The target is a protein of the SRPBCC family from Qipengyuania, possibly a single domain of it. The site combines a helix and its neighboring loops with the edge of a β-sheet.

Target sequence: MKRLEFRTELRSDAQTVWNTVITMNGIAEEMRPLVRMTAPEGVNDLRDTFNPDGSPMFTSRFLAFGKVPLGQTRLCFSELSEEHTARRFGFVENSQMTGMRSWRHERVVAANEAGSEVTDRLAFEPLFAPGVAKLAVARFFRHRHSRLKEMFG

The starting design is an 88-residue minibinder: DDDDDDDFYGIEALLFYAFLGALLIYLRDDDDYDDYDYYDDDDDSADDDLLEVLADADYYKRLYEASGGKNPIAFMLYLIALIAAAAA

Backbone model:
Amino acid sequence: MKRLEFRTELRSDAQTVWNTVITMNGIAEEMRPLVRMTAPEGVNDLRDTFNPDGSPMFTSRFLAFGKVPLGQTRLCFSELSEEHTARRFGFVENSQMTGMRSWRHERVVAANEAGSEVTDRLAFEPLFAPGVAKLAVARFFRHRHSRLKEMFG
Amino acid sequence: DDDDDDDFYGIEALLFYAFLGALLIYLRDDDDYDDYDYYDDDDDSADDDLLEVLADADYYKRLYEASGGKNPIAFMLYLIALIAAAAA
């Protein structure tokens, strides 16, 4: 089991960050230009697809550089939390993913005095080449956090 | 329909790992803004990352040799690990 954690402070407020990163359009901007994730027609805000019983929401395909299909994830949020008074928002994803025996991703967007902070916690078991997979996932999330900094300050 | 299992573990998983290699090359010079910490591995030095990738390469090299050169999957993963090592 590989475990990674990323934290990035942002100047934008937590609600603004959350309302963006919980959408397929926001995720696309965050992952640009490396990967685009597909969604069913009419799906954008993932809060609209969340199943409180934790069942899968939809299957998303990964498109390398927006064009080349490389795999998929059966997207499943086991938790979705919106604490508006505390200004703390987040999800836990437990998804089937190409190339992984297991994939768990927790994201928290929380207010602080300077704006907000995004925390990503990953736990995953690669199907092959665990060193390669860990390095690639780490660099991908490093890129995503760099993009968040560009988008939100 | 059994296509779902093939989509996660079959030849598409190998293509996914080839993409991981390409991703590592693309990102080797990327400027990162983040102040992040590895939670269970708080030393993100190139030495640790490189050693883990080289362990993958050694594993698949040995697996390929044990097959008498008849395991193309092991050979592909060996090559991907060598690419990752060059990018580490």
């Amino acid at each position: 089991m590989k475990r990674l954690e990323f934290r990035t402070e942002l100047r934008s407020d937590a609600q603004t960050v959350w309302n963006t990163v919980i959408t397929m359009n926001g995720i696309a901007e965050e992952m640009r230009p490396l990967v685009r994730m597909t969604a069913p027609e009419g799906v954008n805000d993932l809060r609209d697809t969340f199943n409180p019983d934790g069942s899968p929401m939809f299957t998303s395909r990964f498109l390398a550089f927006g064009k080349v299909p490389l795999g998929q994830t059966r997207l499943c949020f086991s938790e979705l939390s919106e604490e508006h008074t505390a200004r703390r928002f987040g999800f836990v994803e437990n998804s089937q993913m190409t190339g992984m025996r297991s994939w768990r991703h927790e994201r928290v967007v929380a207010a602080n005095e300077a704006g907000s902070e995004v925390t990503d916690r990953l736990a995953f078991e690669p199907l092959f080449a665990p060193g390669v997979a860990k390095l690639a996932v780490a660099r991908f999330f490093r890129h995503r956090h760099s993009r968040l900094k560009e988008m939100f300050g | 329909d059994d296509d779902d299992d093939d989509d996660f573990y079959g030849i598409e998983a190998l293509l996914f790992y080839a993409f991981l290699g390409a991703l590592l090359i693309y990102l080797r010079d990327d400027d990162d803004y983040d102040d992040y910490d590895y939670y269970d591995d708080d030393d993100d030095s190139a030495d640790d990352d490189l050693l883990e990738v080289l362990a993958d390469a050694d594993y698949y090299k040995r697996l390929y040799e044990a097959s008498g050169g008849k395991n193309p999957i092991a050979f592909m993963l060996y090559l991907i690990a060598l690419i990752a090592a060059a990018a580490a």

All structures and outcomes here are model-based predictions, untested by experiment. Each candidate makes one or more substitutions in the best binder so far, the incumbent, and is compared with it.

Binder Glu52, in helix 2, forms salt bridges with target Lys2 and Lys134. In the model, does E52I tighten or loosen the complex? It loosens it greatly. Isoleucine touches target Gly131 but cannot pair with the lysines, which probably explains the loss.

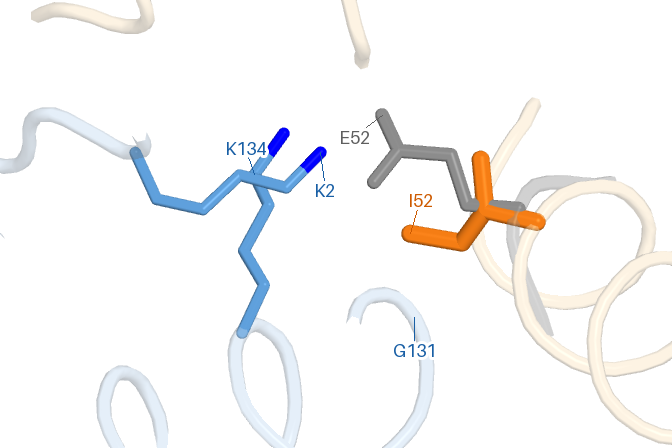
E52I near target Lys2, Gly131 and Lys134, with the old side chain gray, the new one orange and target residues blue. Here and below, any dashes link polar atoms that lie close in one sampled model; only those that persist from model to model count as bonds in the text.

Binder Tyr39, on a short strand, rests against target Glu5. Would swapping the incumbent for Y39K improve predicted binding? No, it is a lateral change. Lysine keeps that contact and adds a backbone hydrogen bond to Glu5, but the ring seems dispensable and the opposite charge brings no evident reward.

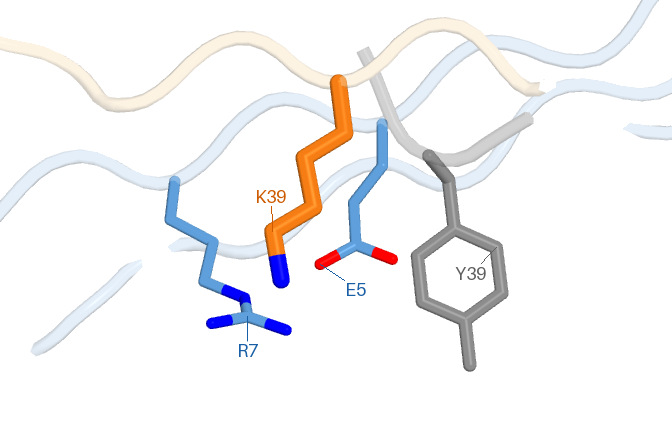
Y39K beside target Glu5 and Arg7.

Binder loop residue Tyr33 lies against target Ser146 and Glu150, while Ala81 in helix 3 grazes target Val132. Is binding predicted to be better with Y33G and A81P? No, far worse, and the model cannot place the binder reliably. Glycine removes a ring and proline can disrupt a helix, so either could be responsible.

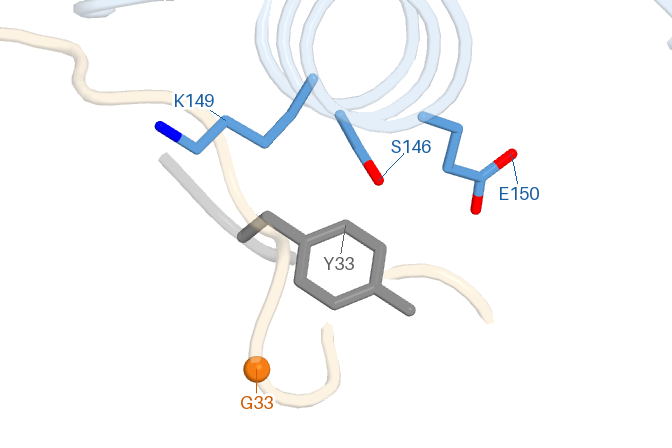
Y33G, overlaid on the incumbent's pose, near target Ser146, Lys149 and Glu150.

Binder Asp56, in helix 2, touches target Ala129 and hydrogen-bonds to the backbone of target Gly131 and Val132. Does D56E tighten or loosen the modelled complex? It loosens it. Glutamate keeps the hydrogen bonds, but its close contacts shift toward target Pro130, and binder Glu52 loses its bridge to target Lys134. Despite some gains elsewhere, the extra length appears to disturb a close fit.

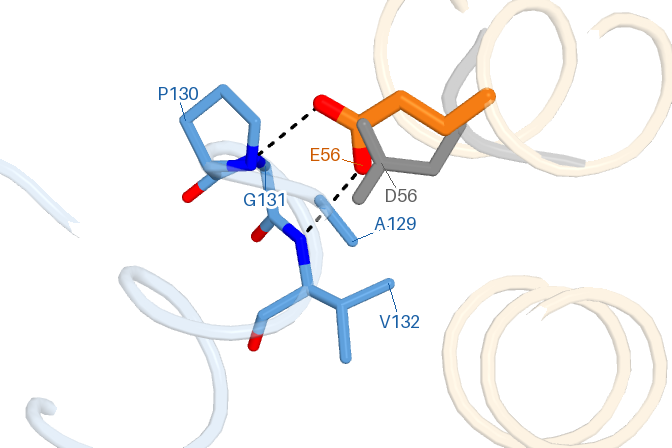
D56E beside target Ala129, Pro130, Gly131 and Val132.

The next candidate pairs L23A with D56Y. Binder Leu23, in helix 1, contacts target Leu34, and Asp56 makes the bonds just described. Would this swap improve predicted binding? No, it is a large setback, leaving no dependable binding arrangement. Alanine shortens a hydrophobic contact and tyrosine puts bulk where a small carboxylate fitted, but their effects cannot be separated.

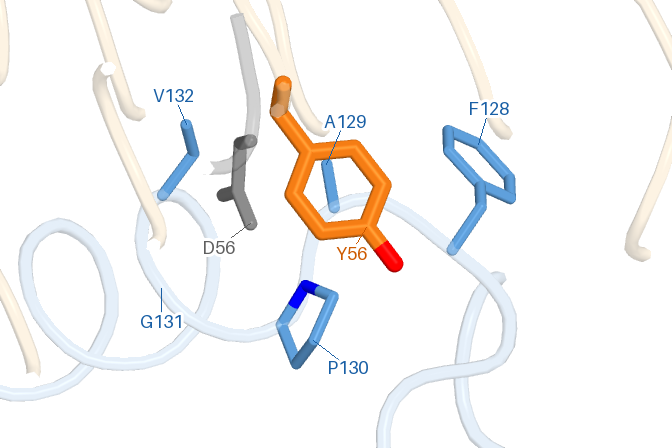
D56Y beside target residues Phe128 through Val132.

Binder Asp30 in helix 1 and Ile73 in helix 3 make no consistent contact with the target. Is binding predicted to be better with D30Y and I73R? Yes, better, and this candidate becomes the incumbent. Tyr30 lies against target Arg142 and His143 and hydrogen-bonds to the histidine, while Arg73 reaches target Phe128. Both plausibly enlarge the interface, though neither is tried alone.

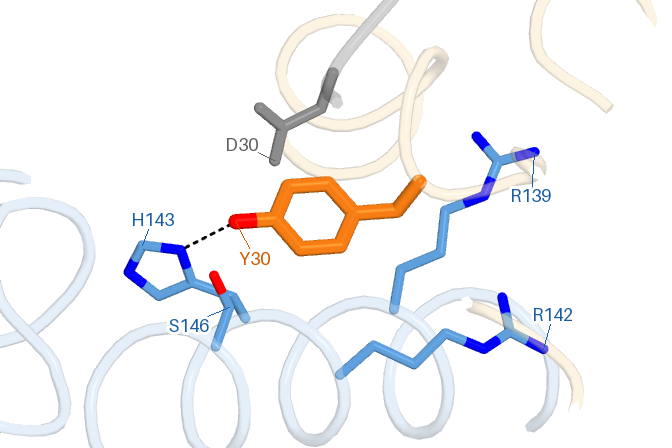
D30Y, with the earlier binder overlaid on the new pose, near target Arg139, Arg142, His143 and Ser146.

In this incumbent, binder strand residue Tyr38 touches target Leu4, Phe6 and Arg142. Does Y38K tighten or loosen the modelled complex? Neither; it is about as tight. Lysine gives up those contacts and sits near the like-charged target Lys134, while its strand neighbors lose contacts too. These changes do not explain the neutral result.

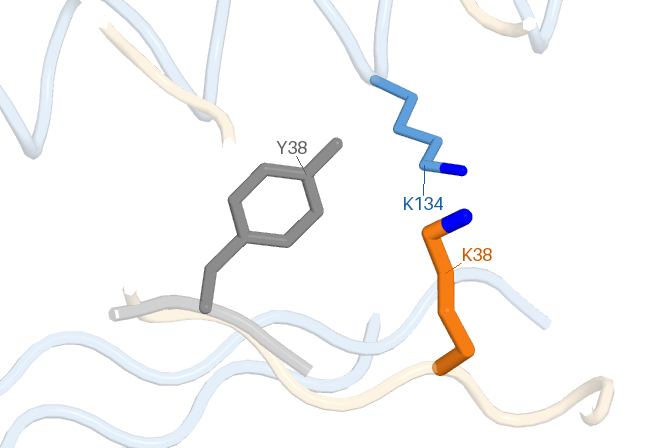
Y38K, with the earlier binder overlaid on the new pose, near target Lys134.

Binder Leu24, in helix 1, meets target Leu135, Ala136 and Arg139, with a backbone hydrogen bond to the arginine. Would swapping in L24I improve predicted binding? Yes, it is an improvement, and it is carried forward. Isoleucine keeps the bond and trades close contact with Arg139 for target Val132. Binder Phe16 also gains target Phe62, and binder Phe19 gains target Phe65, suggesting that the different branching seats the helix better.

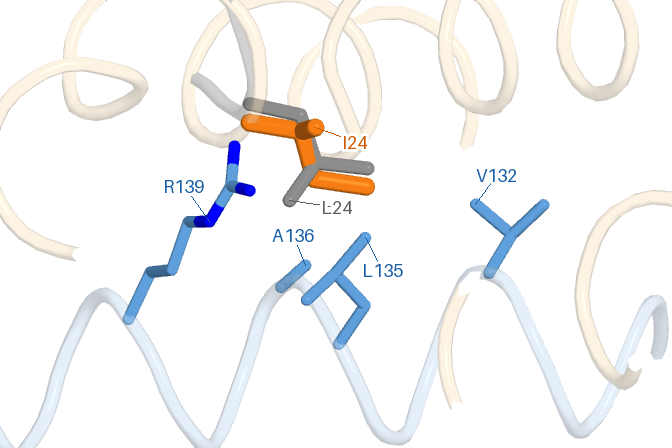
L24I among target Val132, Leu135, Ala136 and Arg139.

Binder Phe19, on the same helix, now nestles among target Val35, Ala64, Phe65 and Leu70. Is binding predicted to be better with F19L? No, far worse. Leucine retains only Leu70, and binder Phe16, Tyr17 and Leu23 also lose contacts. Hydrophobic character alone seems insufficient, since this patch probably needs the ring's breadth.

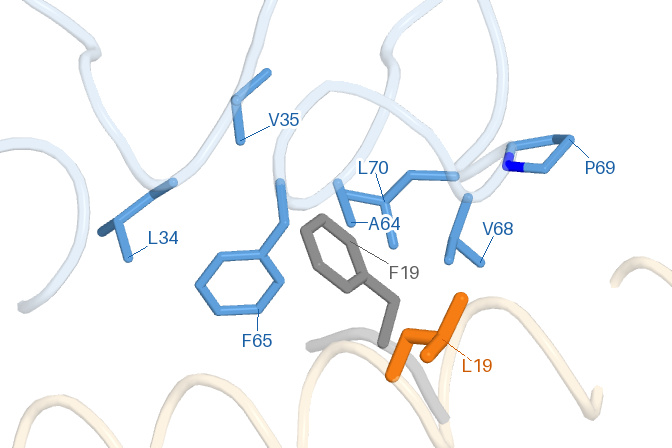
F19L near target Val35, Ala64, Phe65 and Leu70.

Binder Leu20, in helix 1, sits against target Ala133 and Ala136, and the terminal Ala88 hydrogen-bonds through its backbone to target Arg139. Do L20R and A88E tighten or loosen the modelled complex? They loosen it greatly, and the binder's placement becomes uncertain. Burying arginine against a nonpolar surface is a likely cause, although the glutamate may contribute.

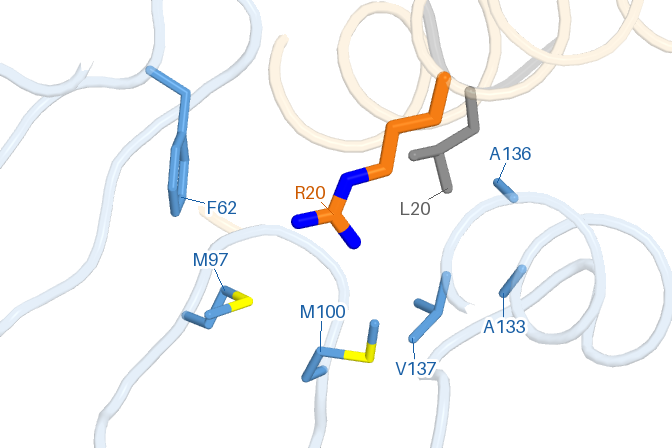
L20R near target Phe62, Met97, Met100, Ala133, Ala136 and Val137.

Binder loop residue Asp41 contacts target Arg3, and Ala81 still skims target Val132. Would the candidate with D41E and A81S improve predicted binding? No, it is a sideways move. Glutamate preserves the charge and the Arg3 contact, and serine only brushes target Ala129 and Val132. Binder Tyr39 loses its close contact with target Glu5 at no apparent cost.

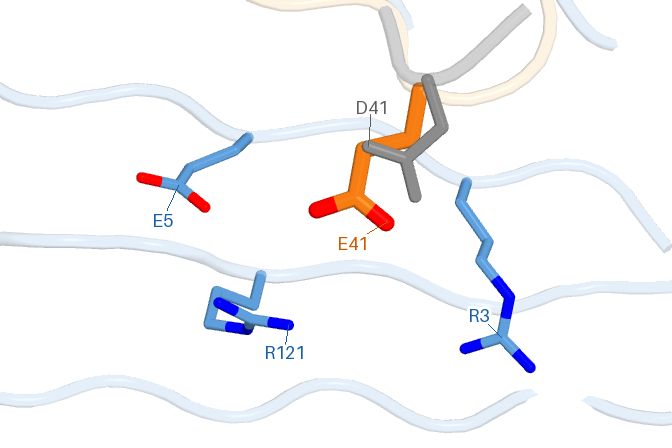
D41E near target Arg3, Glu5 and Arg121.

Binder Asp5, in the N-terminal loop, has no lasting contact with the target. Is binding predicted to be better with D5Y? No, about the same. Tyrosine finds no steady partner either, presumably because the position lies away from the interface.

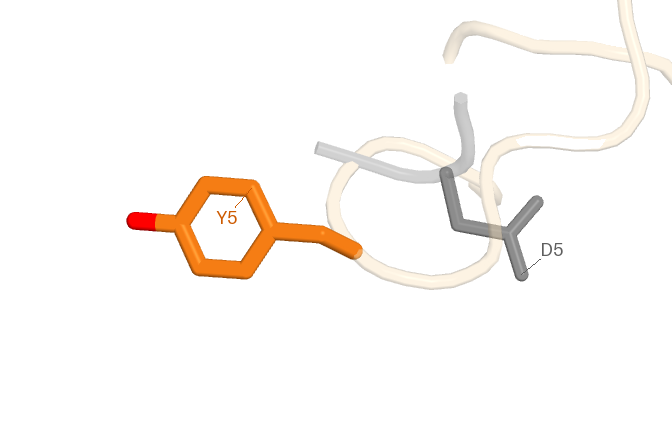
D5Y, with no target residue close enough to draw.

Now A81S is tried alone, replacing the binder alanine that lightly touches target Val132. Does it tighten or loosen the modelled complex? Neither, to any clear degree. Serine again makes only glancing contact with target Ala129 and Val132, so either small side chain appears to fit.

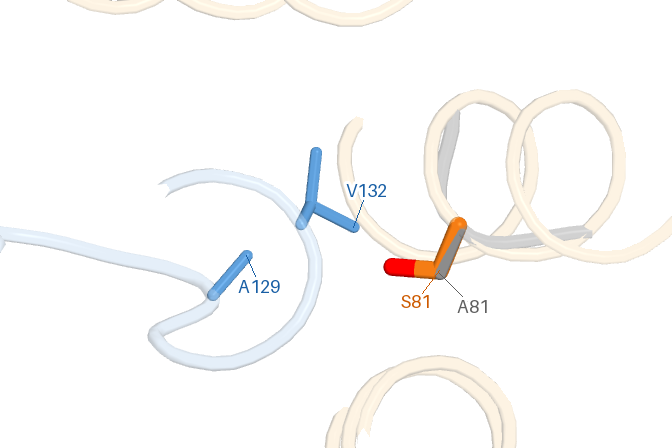
A81S near target Ala129 and Val132.

Binder Asp56 lies along target Ala129 through Val132, still bonded to the backbone of Gly131 and Val132. Would swapping in D56I improve predicted binding? No, it is a severe setback, and the model finds no convincing placement. Isoleucine's side chain cannot accept hydrogen bonds. Together with the glutamate result, this suggests that both the carboxylate and its short reach matter.

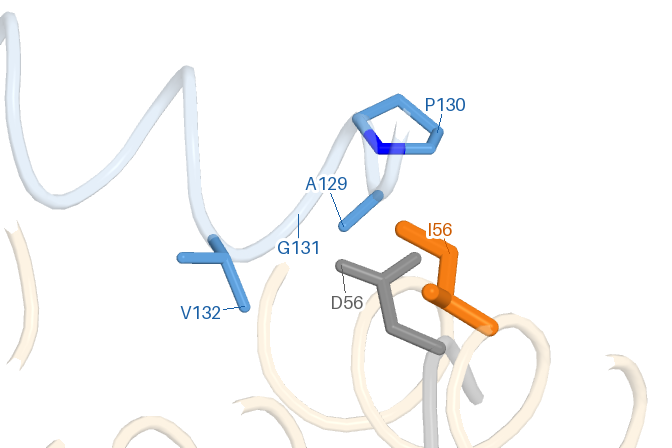
D56I, overlaid on the incumbent's pose, beside target Ala129 through Val132.

Binder Leu15, in helix 1, just reaches target Leu70, and Ala88 has its backbone bond to target Arg139. Is binding predicted to be better with L15I and A88V? No, about the same. Isoleucine skims target Pro69 and Leu70, and valine keeps the bond. Several binder aromatics lose contacts with target Phe62 or Phe65 while binder Leu23 gains target Phe140, with no clear net effect.

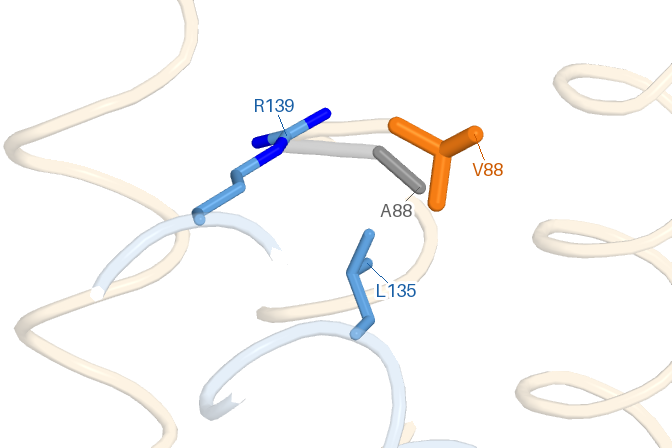
A88V, from the candidate also carrying L15I, near target Leu135 and Arg139.

Binder Ala88, with that same backbone bond, is also changed on its own. Does A88V tighten or loosen the modelled complex? Neither; it is essentially unchanged. Here valine only grazes target Leu135 and Arg139, and binder Ala84 loses contact with target Val132. The result is similar with or without the backbone bond, suggesting that the bond contributes little.

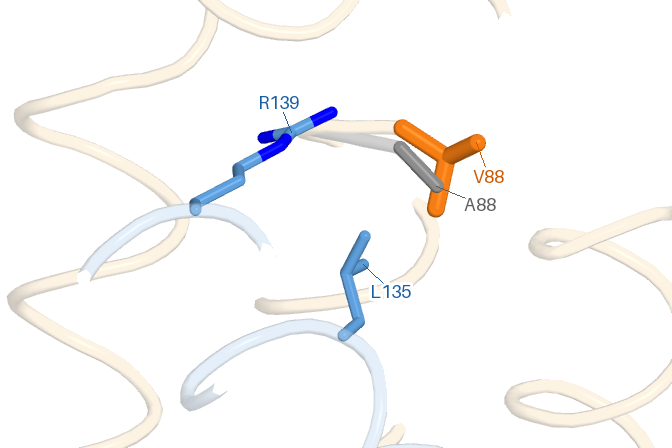
A88V alone, near target Leu135 and Arg139.

The best design overall carries L24I, D30Y and I73R. It is predicted to bind better than the starting design, with a confidently modelled interface: DDDDDDDFYGIEALLFYAFLGALIIYLRDYDDYDDYDYYDDDDDSADDDLLEVLADADYYKRLYEASGGKNPRAFMLYLIALIAAAAA

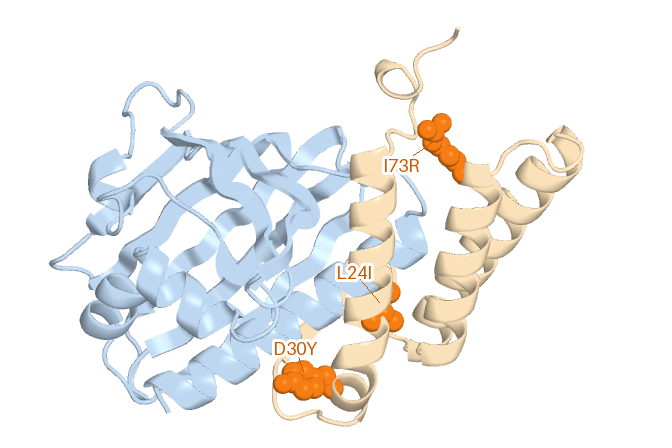
The final complex, with the target pale blue, the binder pale orange and side chains that differ from the start as orange spheres.

Against this target, the predictions favor a largely hydrophobic face on binder helix 1. Position 19 wants a broad aromatic ring for the patch around target Val35 and Phe65, and position 24 prefers isoleucine to leucine beside target Val132, Leu135 and Ala136. Leucines at 20 and 23 seem worth keeping, though each is changed only in a pair. Binder Tyr17, never varied, adds hydrogen bonds to the target backbone. Tyr30 and Arg73 help as a pair, but only Tyr30 keeps a steady contact in the final model, with target His143.

On binder helix 2, the predictions favor acids: a short aspartate at 56 for the backbone of target Gly131 and Val132, and glutamate at 52 for target Lys2 and Lys134. Binder positions 5, 15, 38, 39, 41 and 88 accept the substitutions tried there without gain, apart from the unresolved A88E, and position 81 accepts serine. Avoid replacing either acid with a hydrophobic residue, lengthening Asp56 or shrinking Phe19, and be wary of charge in the hydrophobic face or proline within helix 3.